User: What surface does this nanobody cover on its target, a flavin reductase family protein from Pseudomonadota?

Target: MRSHPTPADFPALFFRSALGRFPTGVTVITAEHPDAGTPLGLTISSFSSVSLEPPMVLWTLTHTAASLSAFKKLDRYVIHVLSASQVDLARRFAKGPQAERFTGLALERAPNGTLMLADTHCAAWFECHNTQRHEAGDHTIFVGQVEHCHRQLLSPLIYHAGDFELTPGSEPLSRN

Starting nanobody: EVQLVESGGGLVQAGGSLRLSCVASGIISDDNYMAWYRQPPGNERDWVATIWKDSIKYADSVKGRFTVSRDNAKNTLYLQMNSLEPEDTATYYCWDILRNIWGQGTLVTVSS

Co-folded model of the target and the binder:
Amino acid sequence: MRSHPTPADFPALFFRSALGRFPTGVTVITAEHPDAGTPLGLTISSFSSVSLEPPMVLWTLTHTAASLSAFKKLDRYVIHVLSASQVDLARRFAKGPQAERFTGLALERAPNGTLMLADTHCAAWFECHNTQRHEAGDHTIFVGQVEHCHRQLLSPLIYHAGDFELTPGSEPLSRN
Amino acid sequence: EVQLVESGGGLVQAGGSLRLSCVASGIISDDNYMAWYRQPPGNERDWVATIWKDSIKYADSVKGRFTVSRDNAKNTLYLQMNSLEPEDTATYYCWDILRNIWGQGTLVTVSS
Repeated sequence: MRSHPTPADFPALFFRSALGRFPTGVTVITAEHPDAGTPLGLTISSFSSVSLEPPMVLWTLTHTAASLSAFKKLDRYVIHVLSASQVDLARRFAKGPQAERFTGLALERAPNGTLMLADTHCAAWFECHNTQRHEAGDHTIFVGQVEHCHRQLLSPLIYHAGDFELTPGSEPLSRN
Repeated sequence: EVQLVESGGGLVQAGGSLRLSCVASGIISDDNYMAWYRQPPGNERDWVATIWKDSIKYADSVKGRFTVSRDNAKNTLYLQMNSLEPEDTATYYCWDILRNIWGQGTLVTVSS
């Protein structure tokens, strides 16, 4: 009996397509660079709940991300759960230089002082203090305890099969 | 359209001081999220200092020698540089982060 995993018998692209069958929400995570104080932000679809008591969440970041070294040093961030109206925001924070991601956006500080987007129409946000980091293959897992949160009853943005979709069960409505 | 113009650069001997100015053609207030960067000859831009509201942060290499300040009445961001070293030789840029506007830069040369 093997005590180690059997090597994969499928290519990475097939694995990604299989993962894509599981729809997720979409988040934008913001923080202040620990050394420079400049804003950091990125789109993450790997957000998940962990615990209710204490309130904990997790997310993962690829080792190729330019912001990885900063997130390994900082302990505070805000996770914004995007609403269906925020597709452009999700695309904006998925790539490009950090400063350009924030151009034209207002910022504020969450109740414990963590940098966050101001006046957004997000479905929820979580002000987190990161308590654990775990290496797992080509990603780092970040586990945060939620200190403050807020929610609005808005249709969330869905990421499915590599694309953004409306909330399940909703039909697009014409509005004047 | 808002522009940023740096000035105050020049040649100075080691141990000397310079004050750089970054003048905006529009309003600068405490809500402007701004930074100073520098680009040594043949190198990438390095972060120097950031100011937003009451928060000011400095790179370790300049801490205690450089001071950022802002004069909102003059729409000007300042960088006071004291105890200059040859390693401080660079083109210095100011940056309005949220507007994503860079100045054209001002050259500081520190001779030994």

Expert: It covers a patch of loops and strands with a little helix. In sequential numbering for both chains, one side runs from the target's Glu32 to Pro39, and the other includes its Ala99, Leu107 and Arg109. All structures and binding outcomes here are computational estimates, and none has been measured.

User: What does W52K do, in the binder's CDR2?

Expert: Trp52 starts out against the target's Arg109. The mutant ranks far better and becomes the template. Lys52 forms a salt bridge with the target's Glu32, which likely outweighs having the like-charged Arg109 nearby. The binder also gains a salt bridge from Asp31 to that arginine, and a backbone hydrogen bond from Leu98 to the target's Leu107.

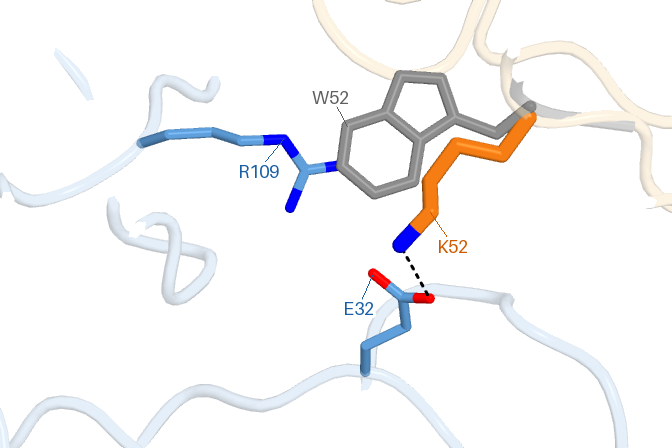
W52K beside the target's Glu32 and Arg109, with the old side chain gray, the new one orange and target residues blue. Here and below, any dashes link polar atoms that lie close in one sampled model; the text counts only contacts that most of the models share.

User: And W95F with N100Y, in CDR3?

Expert: Trp95 rests on the target's Pro39 and Ala99, while Asn100 hydrogen-bonds to the target backbone at Phe102 and Leu105. The pair is predicted to diminish binding greatly, so the template stays. No reliable pose emerges. Phenylalanine may fill too little space, or tyrosine may crowd the loop.

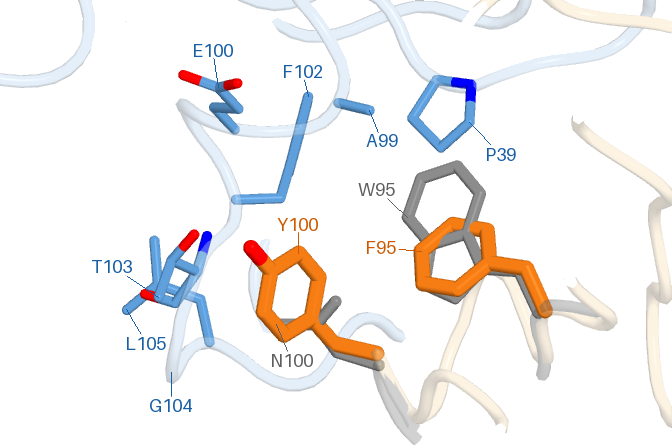
W95F and N100Y overlaid on the earlier pose, near the target's Pro39, Ala99, Phe102 and Leu105.

User: What about Y33W, L98I and N100G?

Expert: Tyr33, in CDR1, touches the target's Gly37 and Leu115 and bonds to the Gly37 backbone. Leu98 lies against the target's Leu107, and Asn100 has its two backbone partners. This mutant is far more likely to bind, by the model, and all three mutations enter the template.

Trp33 keeps the old contacts and also reaches the target's Glu32 and Arg109. Ile98 behaves like leucine, and Gly100 bonds backbone to backbone with the target's Gly104. The binder's Trp95 and Trp102 gain the target's Phe102 and Thr103 respectively, though Asp31 loses its salt bridge. A closer overall fit may explain the gain, but no single mutation can take the credit.

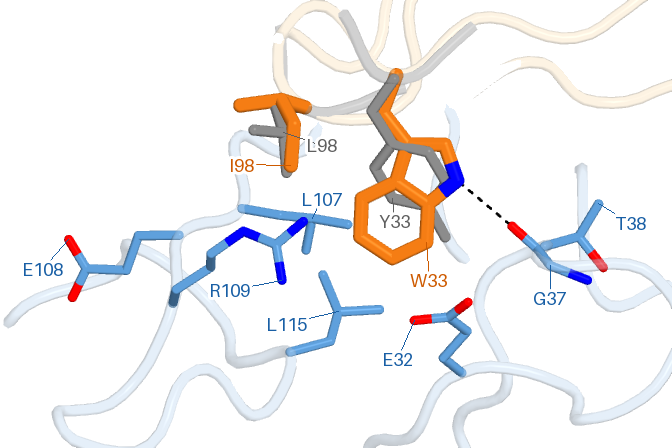
Y33W and L98I among the target's Glu32, Gly37, Leu107, Arg109 and Leu115.

User: Does R99K matter?

Expert: The binder's Arg99 only grazes the target's Leu105 and Ala106. The mutant ranks about the same, and arginine stays. Lysine is just as peripheral and keeps the charge, so the interface probably changes little.

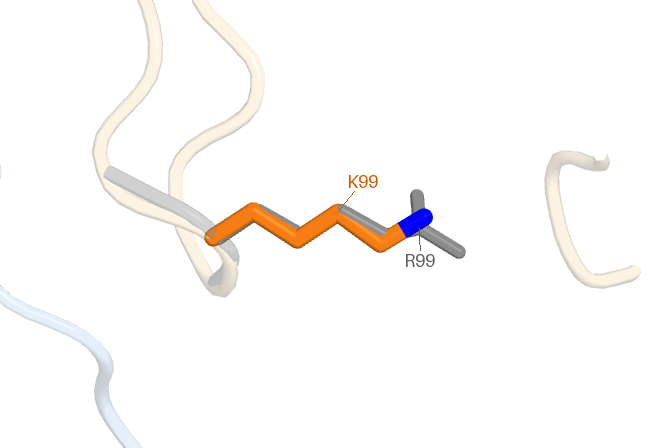
R99K, with no target residue close enough to be drawn.

User: How about K52W with I98L?

Expert: Lys52 pairs with the target's Glu32, and Ile98 holds the target's Leu107 through both backbone and side chain. Restoring the starting residues ranks worse, and the template is unchanged. Leu98 makes the same contacts as isoleucine, while Trp52 leans on the target's Arg109 and makes no salt bridge, the likelier cause.

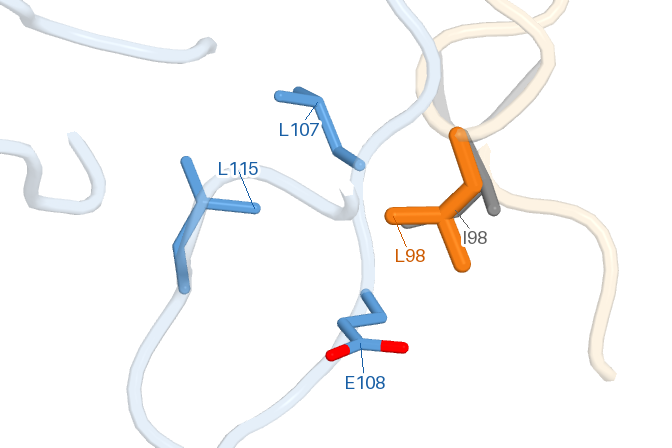
I98L near the target's Leu107 and Leu115.

User: And I97R with I98L?

Expert: Ile97, in CDR3, sits on the target's Pro39, and Ile98 on its Leu107. The mutant is much less likely to bind, by the model, and is dropped. It has no dependable pose. Since leucine at 98 allows a pose in earlier designs, suspicion falls on placing a long, charged arginine against the nonpolar proline ring.

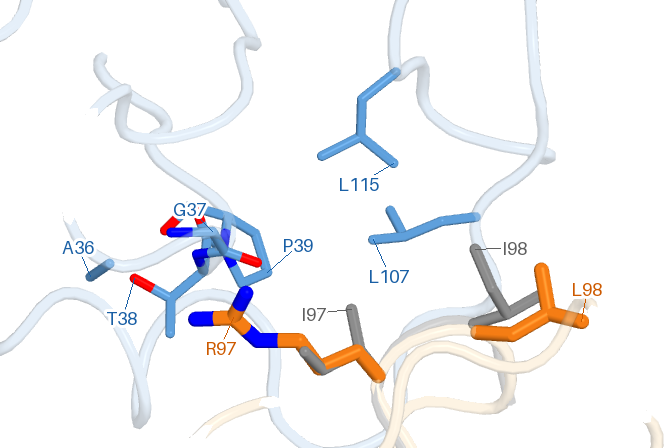
I97R and I98L overlaid on the earlier pose, near the target's Pro39 and Leu107.

User: What happens with T50H and I97L?

Expert: Thr50, in CDR2, hydrogen-bonds to the target's Ala36 backbone and touches its Gly37, while Ile97 covers its Pro39. Binding is predicted to diminish sharply, and neither mutation is kept. The model cannot place this binder with confidence. Histidine may be too bulky so near the target backbone, or leucine's different branching may fit poorly.

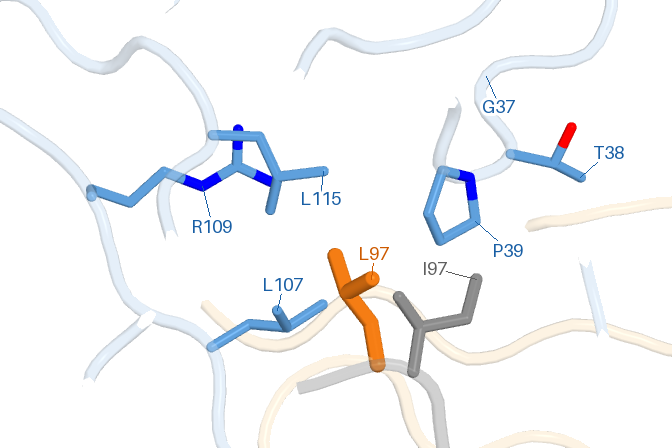
I97L near the target's Gly37, Pro39 and Leu107.

User: What about T50V with K57R?

Expert: Thr50 bonds to the target's Ala36 backbone. Lys57, also in CDR2, lies on that alanine and bonds to the target's Pro34 backbone. The mutant ranks far worse and is set aside. Arg57 keeps those contacts and adds a bond to the target's Asp35 backbone. Val50 still touches Gly37 but loses the hydrogen bond. Valine resembles threonine without its hydroxyl, so that group is the likely loss, though arginine may contribute.

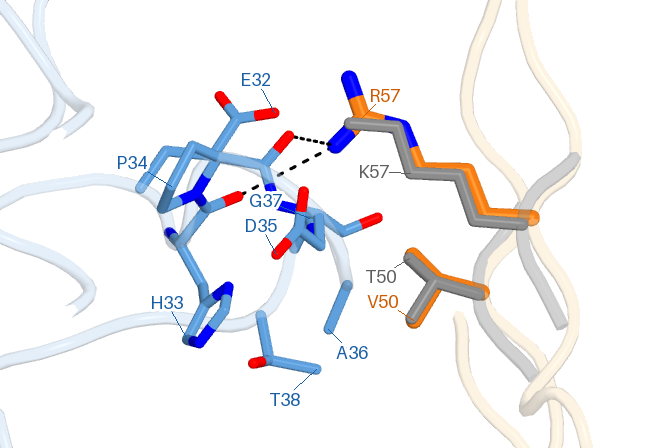
T50V and K57R along the target's Pro34, Asp35, Ala36 and Gly37.

User: And I97T with G100S?

Expert: Ile97 contacts the target's Pro39, and Gly100 bonds to its Gly104. Together the mutations are predicted to diminish binding, so the template stands. Thr97 still meets the proline, and Ser100 keeps the Gly104 bond while adding contacts from the target's Phe102 to Leu105. The binder's Arg45 also gains a salt bridge to the target's Glu100. However, the binder's Trp33, Tyr37 and Trp95 lose their packing on the target's Gly37, Thr38 and Pro39 respectively, which may cost more than the gains repay.

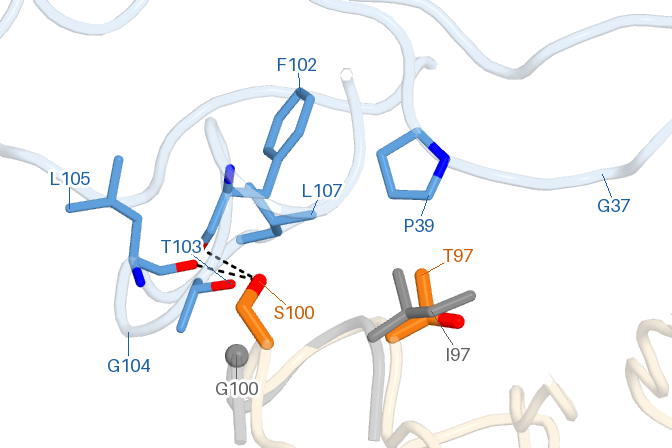
I97T and G100S with the target's Pro39 and Phe102 to Leu105.

User: What do W33Q and K52Y do?

Expert: Trp33 spreads across the target's Glu32, Gly37, Arg109 and Leu115, and Lys52 bridges to that glutamate. The pair is predicted to boost binding and joins the template. Gln33 retains the bond to the Gly37 backbone and hydrogen-bonds to both Glu32 and Arg109. Tyr52 lies against Arg109 and bonds to it too. Neutral polar groups plausibly suit these neighboring opposite charges, since they can engage either without repelling the other.

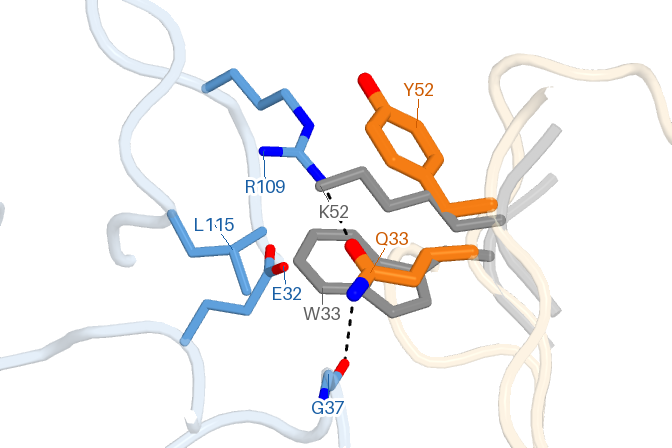
W33Q and K52Y with the target's Glu32, Gly37, Arg109 and Leu115.

User: How does K57Y with I97R fare?

Expert: Lys57 touches the target's Pro34 and Ala36, and Ile97 its Pro39. This mutant ranks far worse, leaving the template as it is. No credible pose is found. That again casts doubt on arginine at 97, although tyrosine's effect cannot be separated.

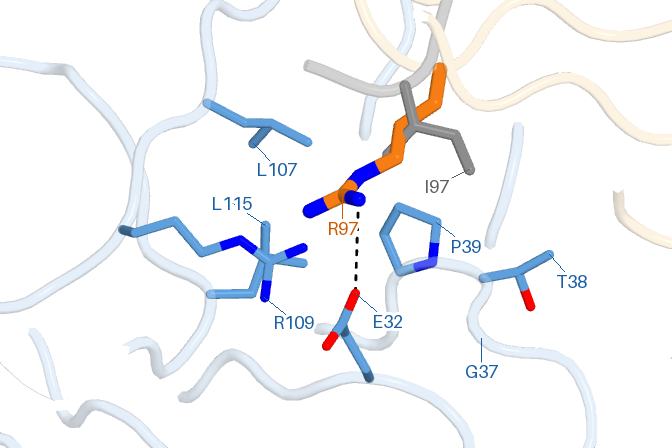
I97R near the target's Gly37, Thr38 and Pro39.

User: And I98D alone?

Expert: Ile98 packs against the target's Leu107 and shares a backbone hydrogen bond with it. With aspartate, the nanobody is far less likely to bind, by the model, so isoleucine stays. The backbone bond survives but the packing disappears, suggesting that this spot needs a hydrophobic side chain and tolerates a negative charge poorly.

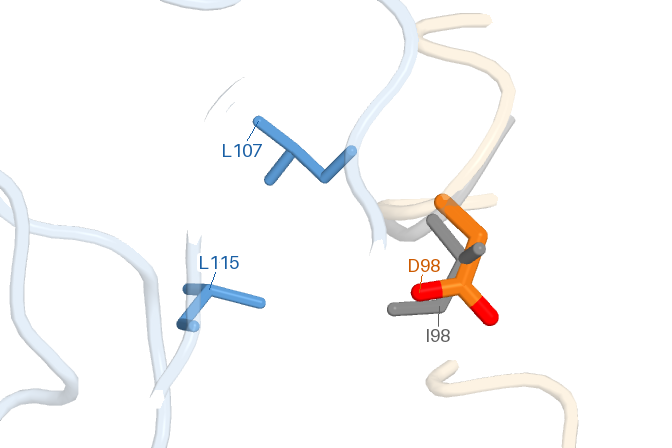
I98D beside the target's Leu107 and Leu115.

User: What about Q33W, Y52H and K57R?

Expert: Gln33 bonds to the target's Glu32, Arg109 and Gly37 backbone, Tyr52 engages its Arg109, and Lys57 meets its Pro34 and Ala36. The mutant ranks worse and is not carried forward. Trp33 trades the bonds to the charged pair for packing on Glu32 and the target's Leu115. His52 bonds to Arg109 without packing on it. Arg57 gains a salt bridge to Glu32, apparently too little to offset the reduced contact with Arg109.

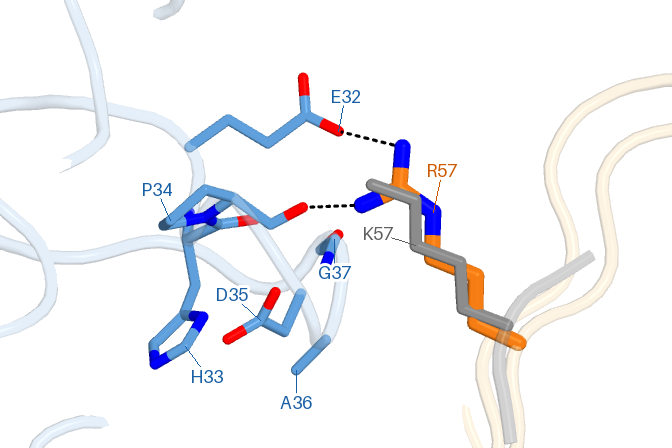
K57R along the target's Glu32 to Gly37.

User: And T50V with I97W?

Expert: Thr50 bonds to the target's Ala36 backbone, and Ile97 rests on its Pro39. The predicted result is greatly diminished binding, so the template holds. The pose is too uncertain to read. Losing the hydroxyl, forcing a large ring against the proline, or both could be responsible.

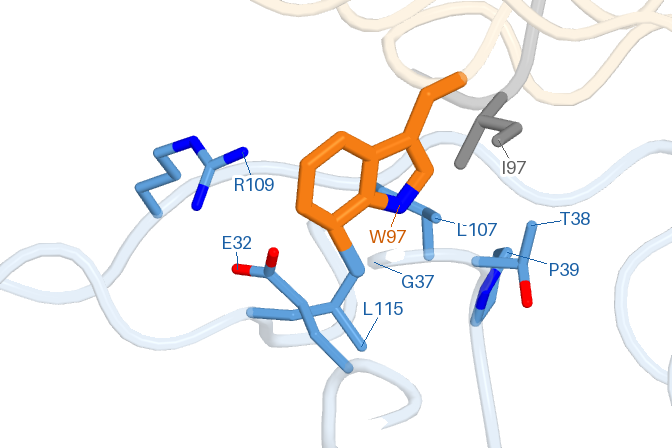
I97W near the target's Gly37, Thr38 and Pro39.

User: What about T50I, I97L and R99E?

Expert: Thr50 and Ile97 have those same partners, and Arg99 only brushes the target's Leu105 and Ala106. The mutant ranks far worse and is discarded. With no trustworthy pose, contacts cannot explain this. Positions 50 and 97 are the likelier culprits, but the charge reversal at 99 may also matter.

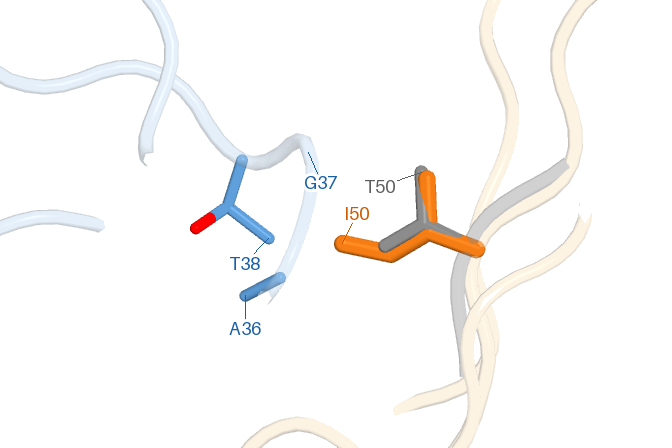
T50I overlaid on the earlier pose, beside the target's Ala36, Gly37 and Thr38.

User: Which design comes out best, and what does this target want?

Expert: The best carries Y33Q, W52Y, L98I and N100G relative to the start. It ranks far better than the starting nanobody, with a confidently predicted interface.

Final nanobody: EVQLVESGGGLVQAGGSLRLSCVASGIISDDNQMAWYRQPPGNERDWVATIYKDSIKYADSVKGRFTVSRDNAKNTLYLQMNSLEPEDTATYYCWDIIRGIWGQGTLVTVSS

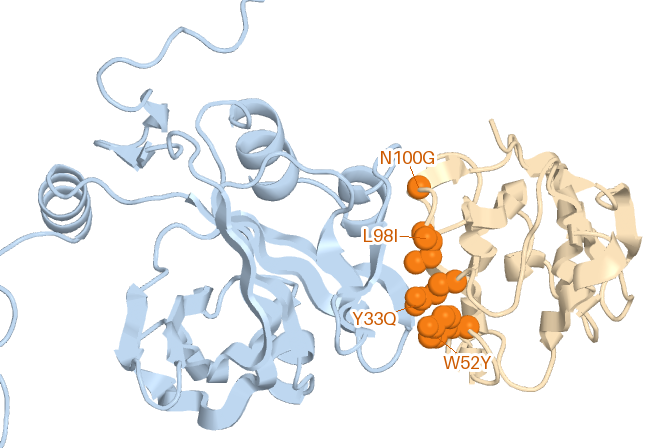
The final complex, with the target pale blue, the binder pale orange and side chains that differ from the start as orange spheres.

The predictions favor neutral hydrogen-bonding side chains, Gln33 and Tyr52, facing the target's Glu32 and Arg109. Along the target's Pro34 to Gly37, they favor backbone bonds from the binder's Gln33, Thr50 and Lys57.

Nonpolar packing carries much of the rest: Ile97 on the target's Pro39, Ile98 on its Leu107, and Trp95 across its Pro39, Ala99 and Phe102. The binder's framework residues Tyr37, Trp47 and Trp102 add support, Gly100 bonds to the target's Gly104, and binder position 99 accepts arginine or lysine.

The predictions argue against aspartate at binder position 98 and against replacing Thr50 or Ile97. Every mutant altering either of those two ranks worse, though always alongside another mutation. Extra contacts are not favored when they come at the expense of this core.